# Nanobody substitutions against a peptidase S24/S26 domain

This site asks a binder to cover exposed hydrophobic side chains while accommodating the charges around them. Its strands present isoleucine, valine and alanine beside acidic groups, and a nearby stretch is rich in arginine, lysine and histidine. The target is a peptidase S24/S26A/S26B/S26C domain-containing protein from Pseudomonadota, and the binder is a 112-residue nanobody. All structures and binding effects described here are inferred by computation, not observed in experiments.

Target sequence: MTGNQEHAEIKSCAEAEPYALRVIGDSMAPEFLEGHILIVDPAMPPQHGAYVIIDYQGETTFRQFILENGRKFLKALNSAYPVVELVENYSMRGVVVQRASRRRKDHKHYY

Starting nanobody: EVQLVESGGGLVQAGGSLRLSCVASGITIENKFIAWYRQPPGNERDWVATIYKTLTVYADSVKGRFTVSRDNAKNTLYLQMNSLEPEDTATYYCWDTKNKIWGQGTLVTVSS

The predicted pose of the binder on its target:
């Protein structure tokens, strides 16, 4: 299942530059809800527990990156979604460094 | 000590423009998350915009009218506000989200 991200407005050549996506759907609920805006930095290296935008097996998804005993997994925070092991090539689109929202109490850093 | 100081607020007619400044000290704003918030009278503080590296992100209510920019040499963040509406009346704050530091705010009043 593909991730539930709205297309970000892109005004520049942004392969290494940060960008924004709007959360759509519930795959990363309850931490990330529709209406939240993700600030994503492609230059940040993913570490265990990082939230990532990632291309894998023809799909772009928003997941938590898990490193365990040399194995790599994509985990949705909503338990209704399966954990996927990264056993083939993948392309990191960036690490989520902030959740922005209308209210300050709903903003959160992730780096 | 980290400090943020807003300025440039004032009284402006609807349809007008105003530029706010946020001068930072104790941190370098280059590559930092700095945000603008506003607090309308009697209401909670609402997010307006964020700058991070080359990215600027805006609340839907101000998109297309407000622009954030940064002058790294002056360690200053700007908020250019165009096509102002009475609903934009608020005290405007800059906010360093990592250090959790607010400025003292600058009042913008938009008259009809």
């Amino acid at each position: 299942m593909t991730g539930n991200q709205e297309h970000a407005e892109i005004k520049s050549c942004a392969e290494a530059e940060p960008y924004a996506l709007r959360v759509i759907g519930d795959s990363m609920a309850p931490e990330f809800l529709e209406g939240h805006i993700l600030i994503v930095d492609p230059a940040m290296p993913p570490q265990h527990g990082a939230y990532v935008i990632i291309d894998y097996q023809g799909e772009t998804t928003f997941r938590q990156f898990i490193l365990e005993n040399g194995r790599k997994f994509l985990k949705a925070l909503n338990s209704a979604y399966p954990v996927v092991e990264l056993v083939e090539n993948y392309s990191m689109r960036g690490v989520v460094v902030q959740r922005a929202s209308r209210r300050r109490k709903d903003h959160k850093h992730y780096y | 000590e980290v400090q943020l100081v807003e300025s440039g607020g004032g009284l402006v007619q609807a349809g007008g423009s105003l530029r706010l400044s946020c001068v930072a000290s104790g941190i370098t704003i280059e590559n930092k998350f700095i945000a603008w918030y506003r607090q309308p009278p009697g209401n909670e503080r609402d997010w307006v915009a964020t700058i991070y590296k080359t990215l600027t992100v805006y609340a839907d209510s101000v998109k297309g009218r407000f622009t954030v920019s940064r002058d790294n040499a002056k360690n200053t963040l700007y908020l250019q506000m165009n096509s102002l509406e009475p609903e934009d009346t608020a005290t405007y704050y800059c906010w360093d989200t990592k250090n959790k530091i607010w400025g003292q705010g600058t009042l913008v009043t938009v008259s009809s």

Numbering runs sequentially along each chain, with no antibody scheme. Substitutions are always in the nanobody, and each mutant is compared with the parent, the best design up to that point.

## Y52H

Y52 in CDR2 rests against target P18, I39, D41 and V97 and hydrogen-bonds to D41. With histidine here, the nanobody is predicted to bind worse. No reliable pose emerges, but the shorter, more polar ring probably cannot both cover the hydrophobic patch and reach the aspartate.

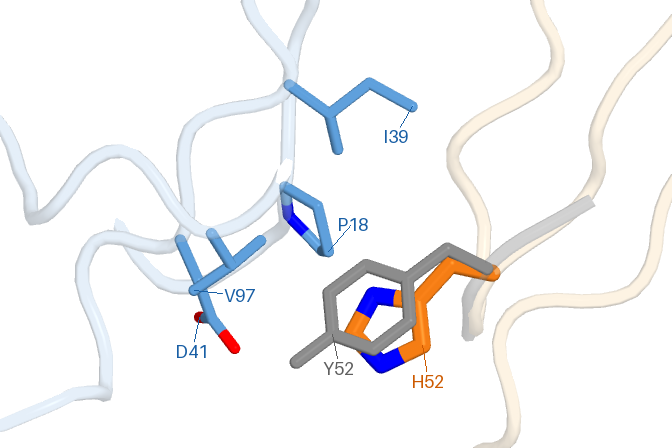
Y52H on the parent's pose near target P18, I39, D41 and V97, with the old side chain gray, the new one orange and target residues blue. Throughout, dashed lines are the polar contacts of just the one model drawn; the text goes by what most predictions agree on, which may be fewer bonds.

## Y52P

Proline replaces the same tyrosine, with its hydrophobic contacts and its bond to target D41. The substitution is predicted to diminish binding, and the complex is not modelled confidently. Proline lacks both the aromatic surface and the hydroxyl, and may also distort the loop.

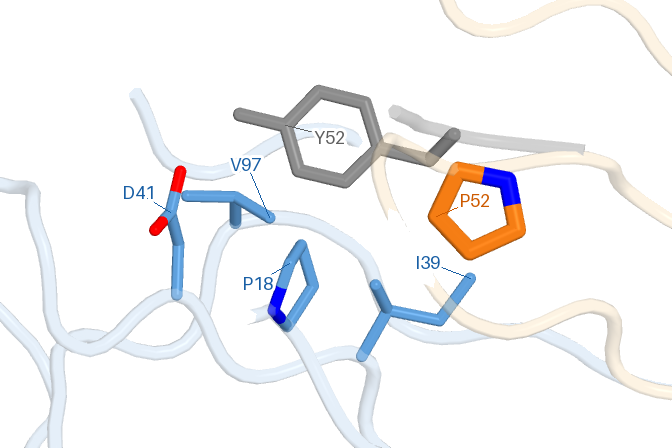
Y52P on the parent's pose, with target P18, I39, D41 and V97.

## K53R

K53 in CDR2 touches target P18 and forms a salt bridge with target D41. The arginine mutant is predicted to bind worse and has no dependable pose. Since the charge is preserved, the long side chain with its broad guanidinium tip may simply fit poorly.

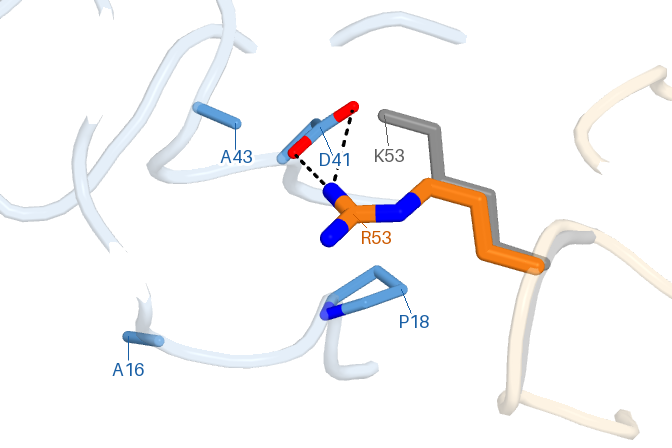
K53R beside target A16, P18, D41 and A43.

## Y52P/T54L/L55W

Three CDR2 residues change: Y52 over the hydrophobic patch, T54, which hydrogen-bonds to target E17, and L55, which lies against target P18, Y19 and I39. Together they are predicted to diminish binding, leaving the pose uncertain. Y52P is unfavorable alone, so little can be concluded about the other two.

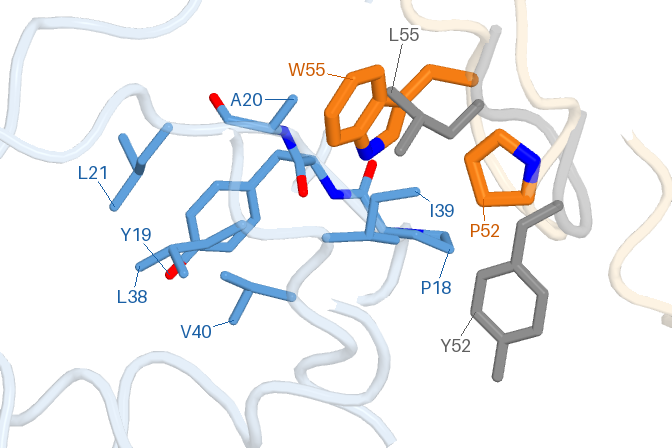
L55W and Y52P on the parent's pose, near target P18, Y19, A20 and I39.

## E30K/F33P/T97S

In CDR1, E30 has no stable contact, while F33 touches target I39, V97, Q98 and H109. T97 in CDR3 hydrogen-bonds to target Q98. The mutant is predicted to bind about as well as the parent.

K30 stays clear of the target, P33 retains only target Q98 and H109, and S97 keeps the hydrogen bond. In the nanobody framework, Y37 gains packing against target H107 and W47 loses it against target I37. The phenylalanine's hydrophobic contacts appear dispensable in this combination.

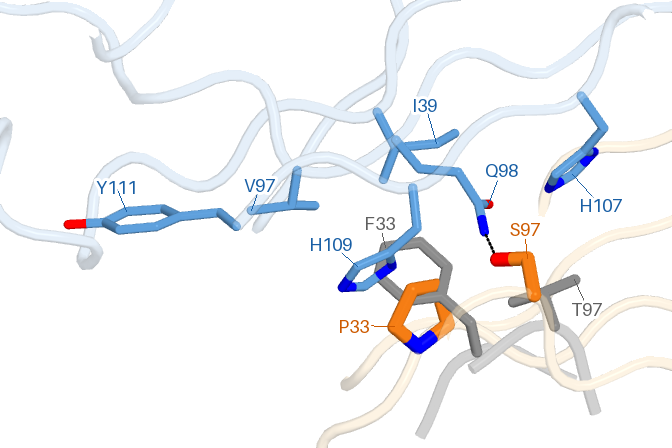
F33P and T97S among target I39, V97, Q98 and H109.

## T97Q

The nanobody's T97, bonded to target Q98, becomes glutamine. Predicted binding is essentially unchanged. The longer side chain touches and hydrogen-bonds to target H109 instead, apparently trading one polar partner for a comparable one.

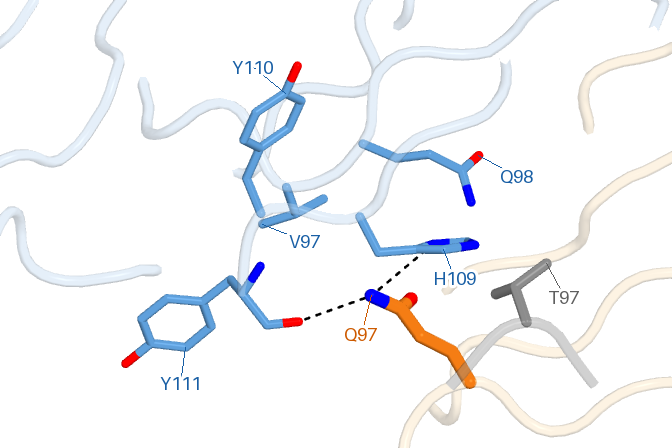
T97Q near target Q98, H109 and Y111.

## F33G/L55V/T97S

This mutant trims F33, which spans target I39, V97, Q98 and H109; L55, on target P18, Y19 and I39; and T97, bonded to target Q98. It is predicted to bind much like the parent. G33 and S97 only graze target Q98, and V55 keeps target P18 and Y19 but loses I39. These losses cost surprisingly little, suggesting that other residues hold the interface together.

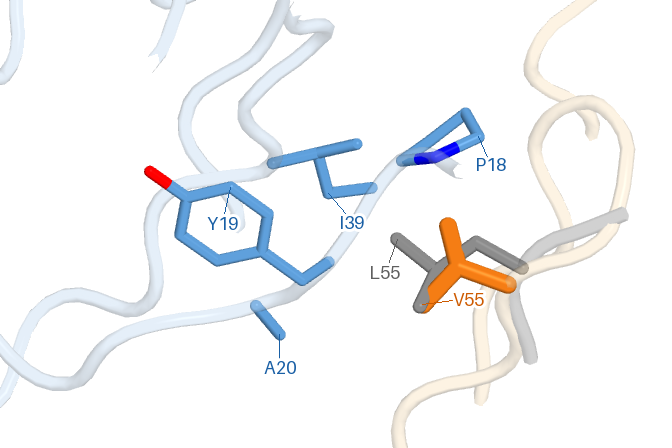
L55V beside target P18, Y19, A20 and I39.

## F33D

Aspartate alone replaces F33 and its contacts with target I39, V97, Q98 and H109. This is predicted to boost binding, and the mutant becomes the parent.

D33 gives up the ring's packing and hydrogen-bonds to target Q98. Proline and glycine have already hinted that bulk is unnecessary here. A carboxylate probably suits the polar glutamine, and perhaps the basic stretch beyond it, better than a phenyl ring does.

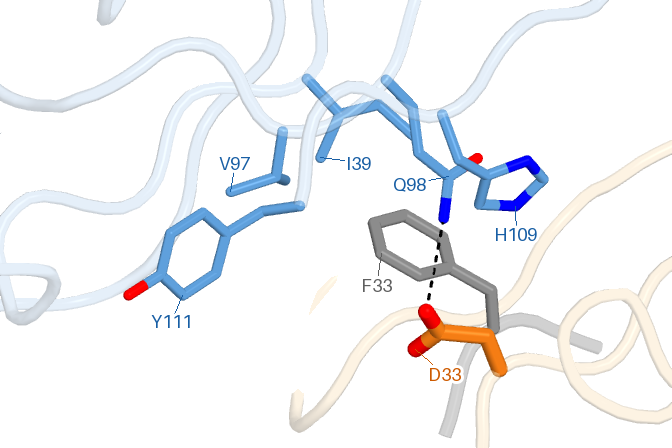
F33D with target I39, V97, Q98, H109 and Y111.

## D33M/Y52V/L55V

These substitutions replace D33, bonded to target Q98, along with Y52 and L55, which both cover target P18 and I39. The mutant is predicted to bind far worse, with no trustworthy pose. Losing the aspartate and tyrosine hydrogen bonds while shrinking the hydrophobic cover is a plausible cause, though the effects cannot be separated.

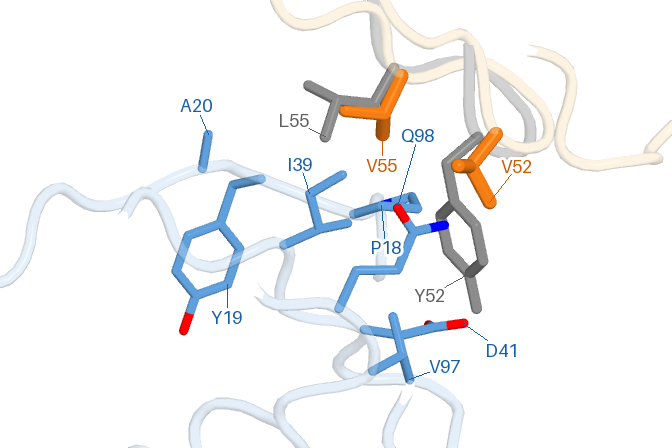
Y52V and L55V on the parent's pose, near target P18, Y19, I39 and D41.

## E30S

E30 in CDR1 makes no lasting contact with the target. Serine here is predicted to diminish binding sharply, and the pose becomes unreliable. The contacts do not explain this, and lysine was tolerated here in an earlier combination, so a simple need for negative charge is doubtful.

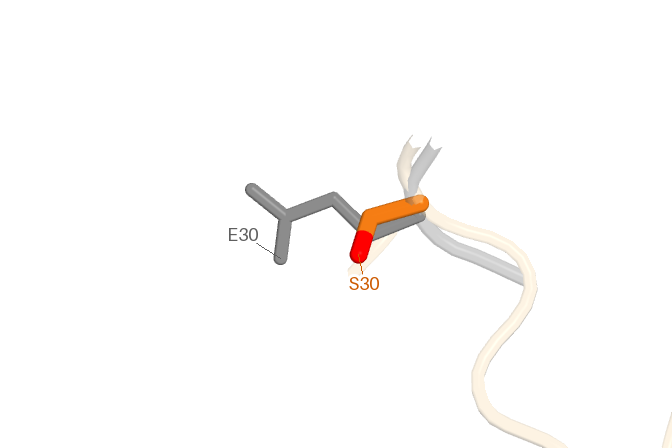
E30S on the parent's pose, with no target residue close enough to draw.

## V57Y

V57 in CDR2 sits against target A20 and I39. The tyrosine mutant is predicted to bind much worse and cannot be placed with confidence. The space against these strand residues probably fits a compact side chain but not an aromatic ring.

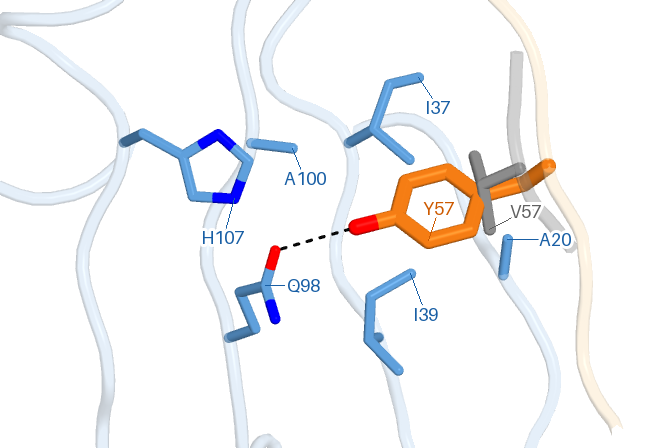
V57Y near target A20, I37, I39 and A100.

## K53H/T97E/K98Y

K53 touches target P18 and pairs with target D41. In the current parent's CDR3, T97 touches and hydrogen-bonds to target H109, while K98 has no steady partner. The mutant is predicted to bind better, and all three substitutions are carried forward.

H53 keeps target P18 without the salt bridge, E97 preserves the interactions with target H109, and Y98 finds no stable contact. The nanobody's K63 also comes near the like-charged target R22. Removing two lysines and adding a glutamate may suit this basic target surface, but no single substitution can be credited. The salt bridge at position 53 is evidently not essential.

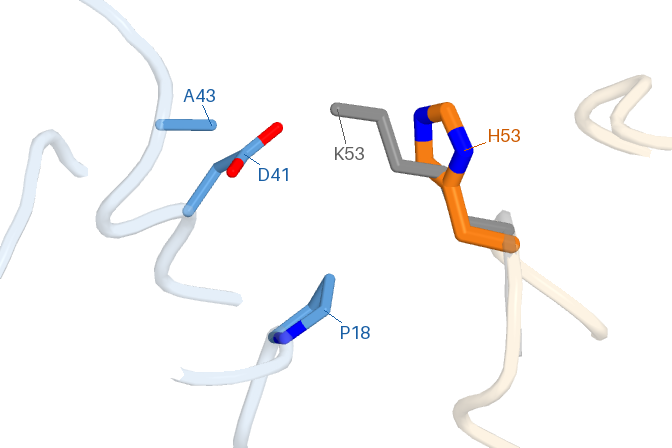
K53H beside target P18, D41 and A43.

## W95R

W95 in CDR3 lies against R104, in a helical part of the target. Arginine here is predicted to boost binding, giving a new parent.

R95 sits near target R104, a like-charge pairing that does not explain the gain. Elsewhere, the nanobody's E44 gains a salt bridge with target K105, D33 gains packing against target Y111, and W47 against target S101, while D46 loses packing against target R102. The benefit may come from this resettling along the basic stretch.

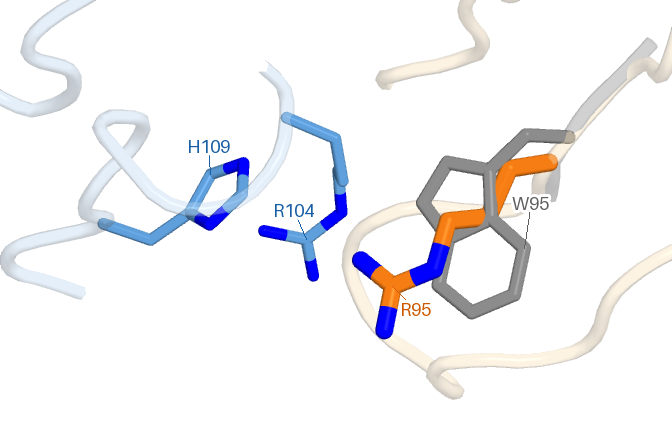
W95R near target R104 and H109.

## T54H/V57D/E97Y

T54 hydrogen-bonds to target E17, V57 covers target A20 and I39, and E97 touches target H109. Replacing all three is predicted to diminish binding greatly, and no confident pose results. Burying an aspartate against hydrophobic strand residues is a likely problem, although either other substitution could contribute.

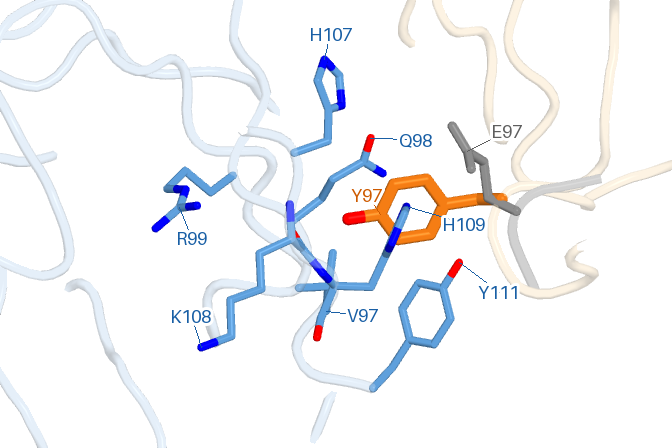
E97Y on the parent's pose, near target Q98, H107, H109 and Y111.

## D33A/Y52F/L55V

D33 now hydrogen-bonds to target Q98 and Y111, Y52 bonds to target D41, and L55 covers target P18, Y19 and I39. This mutant is predicted to bind far worse, and its pose is uncertain. Phenylalanine keeps the ring, but neither it nor alanine can make the former side-chain hydrogen bonds. That loss may be the cause, though the hydroxyl's role is not isolated.

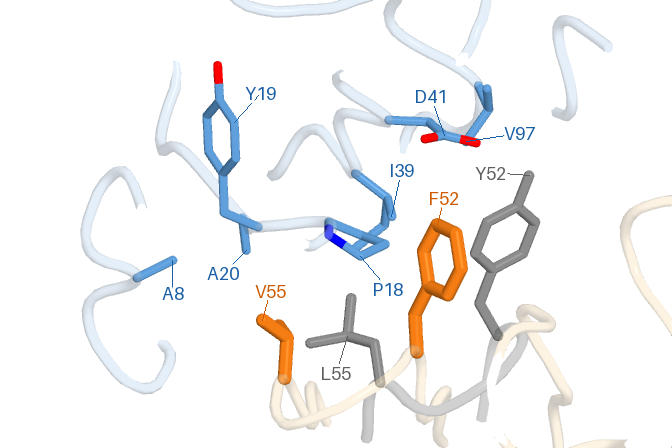
Y52F and L55V with target P18, Y19, I39, D41 and V97.

## Y52Q/L55I/Y58A

Y52 and L55 share the patch around target P18 and I39, while Y58 only brushes target I37. The combination is predicted to diminish binding severely, without a dependable pose. Losing the ring at position 52 is the likeliest reason, given the single substitutions there.

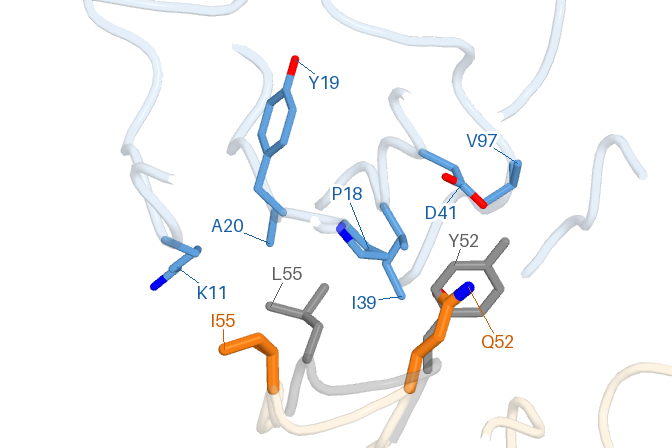
Y52Q and L55I on the parent's pose, near target P18, Y19, I39 and D41.

## L55I/E97Q/Y98R

L55 contacts target P18, Y19 and I39, E97 touches target H109, and Y98 now rests on target Y111. The mutant is predicted to bind worse.

I55 loses target I39, Q97 hydrogen-bonds to target H109, and R98 still touches target Y111. Among the nanobody's other residues, T54 gains packing against target E17, but D33 and H53 lose theirs against target Y111 and P18, respectively. Valine at 55 also lost I39 without evident cost, so the more positive CDR3 or the combined loosening may matter more.

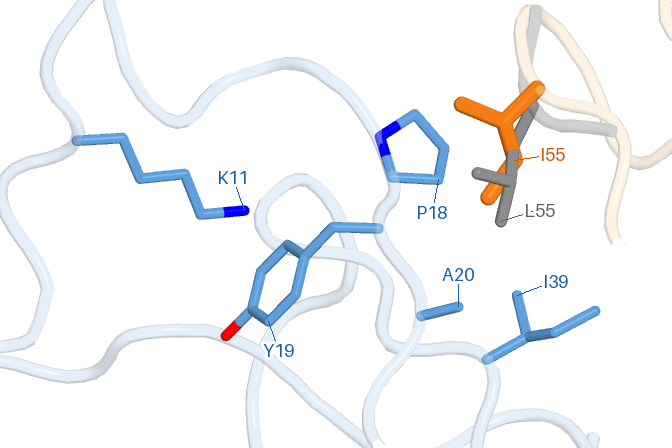
L55I beside target P18, Y19, A20 and I39.

## Y58F

Y58 in CDR2 makes only a glancing contact with target I37. Removing its hydroxyl leaves predicted binding about the same, and the parent is retained. F58 has no steady target contact, consistent with a peripheral position.

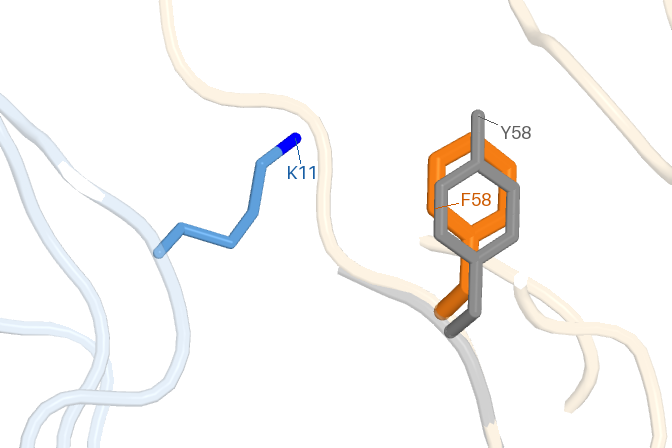
Y58F near target K11.

## T50P/Y52H/L55D

T50, Y52 and L55 in CDR2 all touch target I39, and Y52 also bonds to target D41. With all three replaced, the nanobody is predicted to bind far worse and has no reliable pose. Y52H is unfavorable alone, and a backbone-restricting proline and a charge on the hydrophobic patch probably add to the cost.

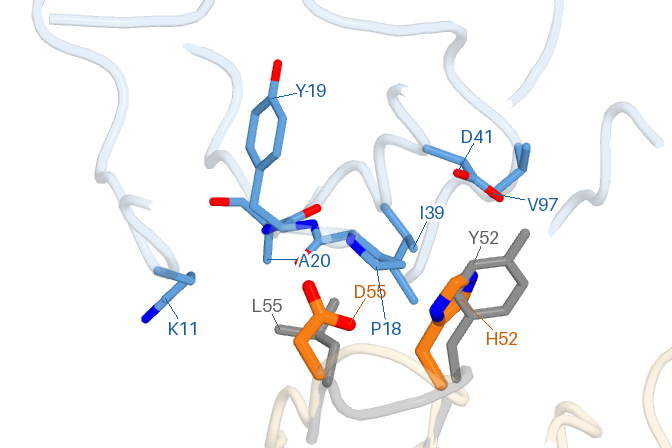
L55D and Y52H on the parent's pose, near target P18, Y19, I39 and D41.

## The resulting design and what the target wants

The best design is F33D/K53H/W95R/T97E/K98Y. It is predicted to bind far better than the starting nanobody, and its interface is modelled with confidence.

Final nanobody: EVQLVESGGGLVQAGGSLRLSCVASGITIENKDIAWYRQPPGNERDWVATIYHTLTVYADSVKGRFTVSRDNAKNTLYLQMNSLEPEDTATYYCRDEYNKIWGQGTLVTVSS

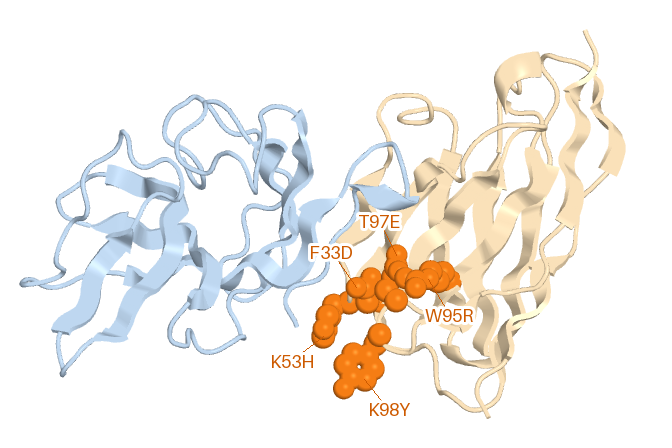
The final complex, with the target pale blue, the nanobody pale orange and side chains that differ from the start as orange spheres.

The predictions favor a CDR2 that closely covers the target's hydrophobic strand face. Tyrosine at nanobody position 52 is the clearest preference, covering target P18, I39 and V97 while bonding to D41; every mutant that replaces it is predicted to bind worse. Around it, the modelled interface uses a compact hydrophobe at 57, an aliphatic residue at 55 and threonine at 54 for target E17. Position 53 accepts histidine in combination, and position 58 does not need its hydroxyl.

Toward target Q98, H109 and Y111, the predictions favor aspartate at nanobody position 33 and accept several polar side chains at 97. Arginine is preferred to tryptophan at 95, for unclear reasons. The unvaried framework also carries part of the modelled interface: nanobody E44, D46 and D60 pair with target K105, R102 and R22, respectively, while nanobody W47, Y37 and W102 supply aromatic packing.

The predictions argue against arginine at nanobody position 53, a large ring at 57 and, less directly, acidic side chains on the hydrophobic patch. They also disfavor serine at 30, a warning that a residue with no target contact is not necessarily free to change.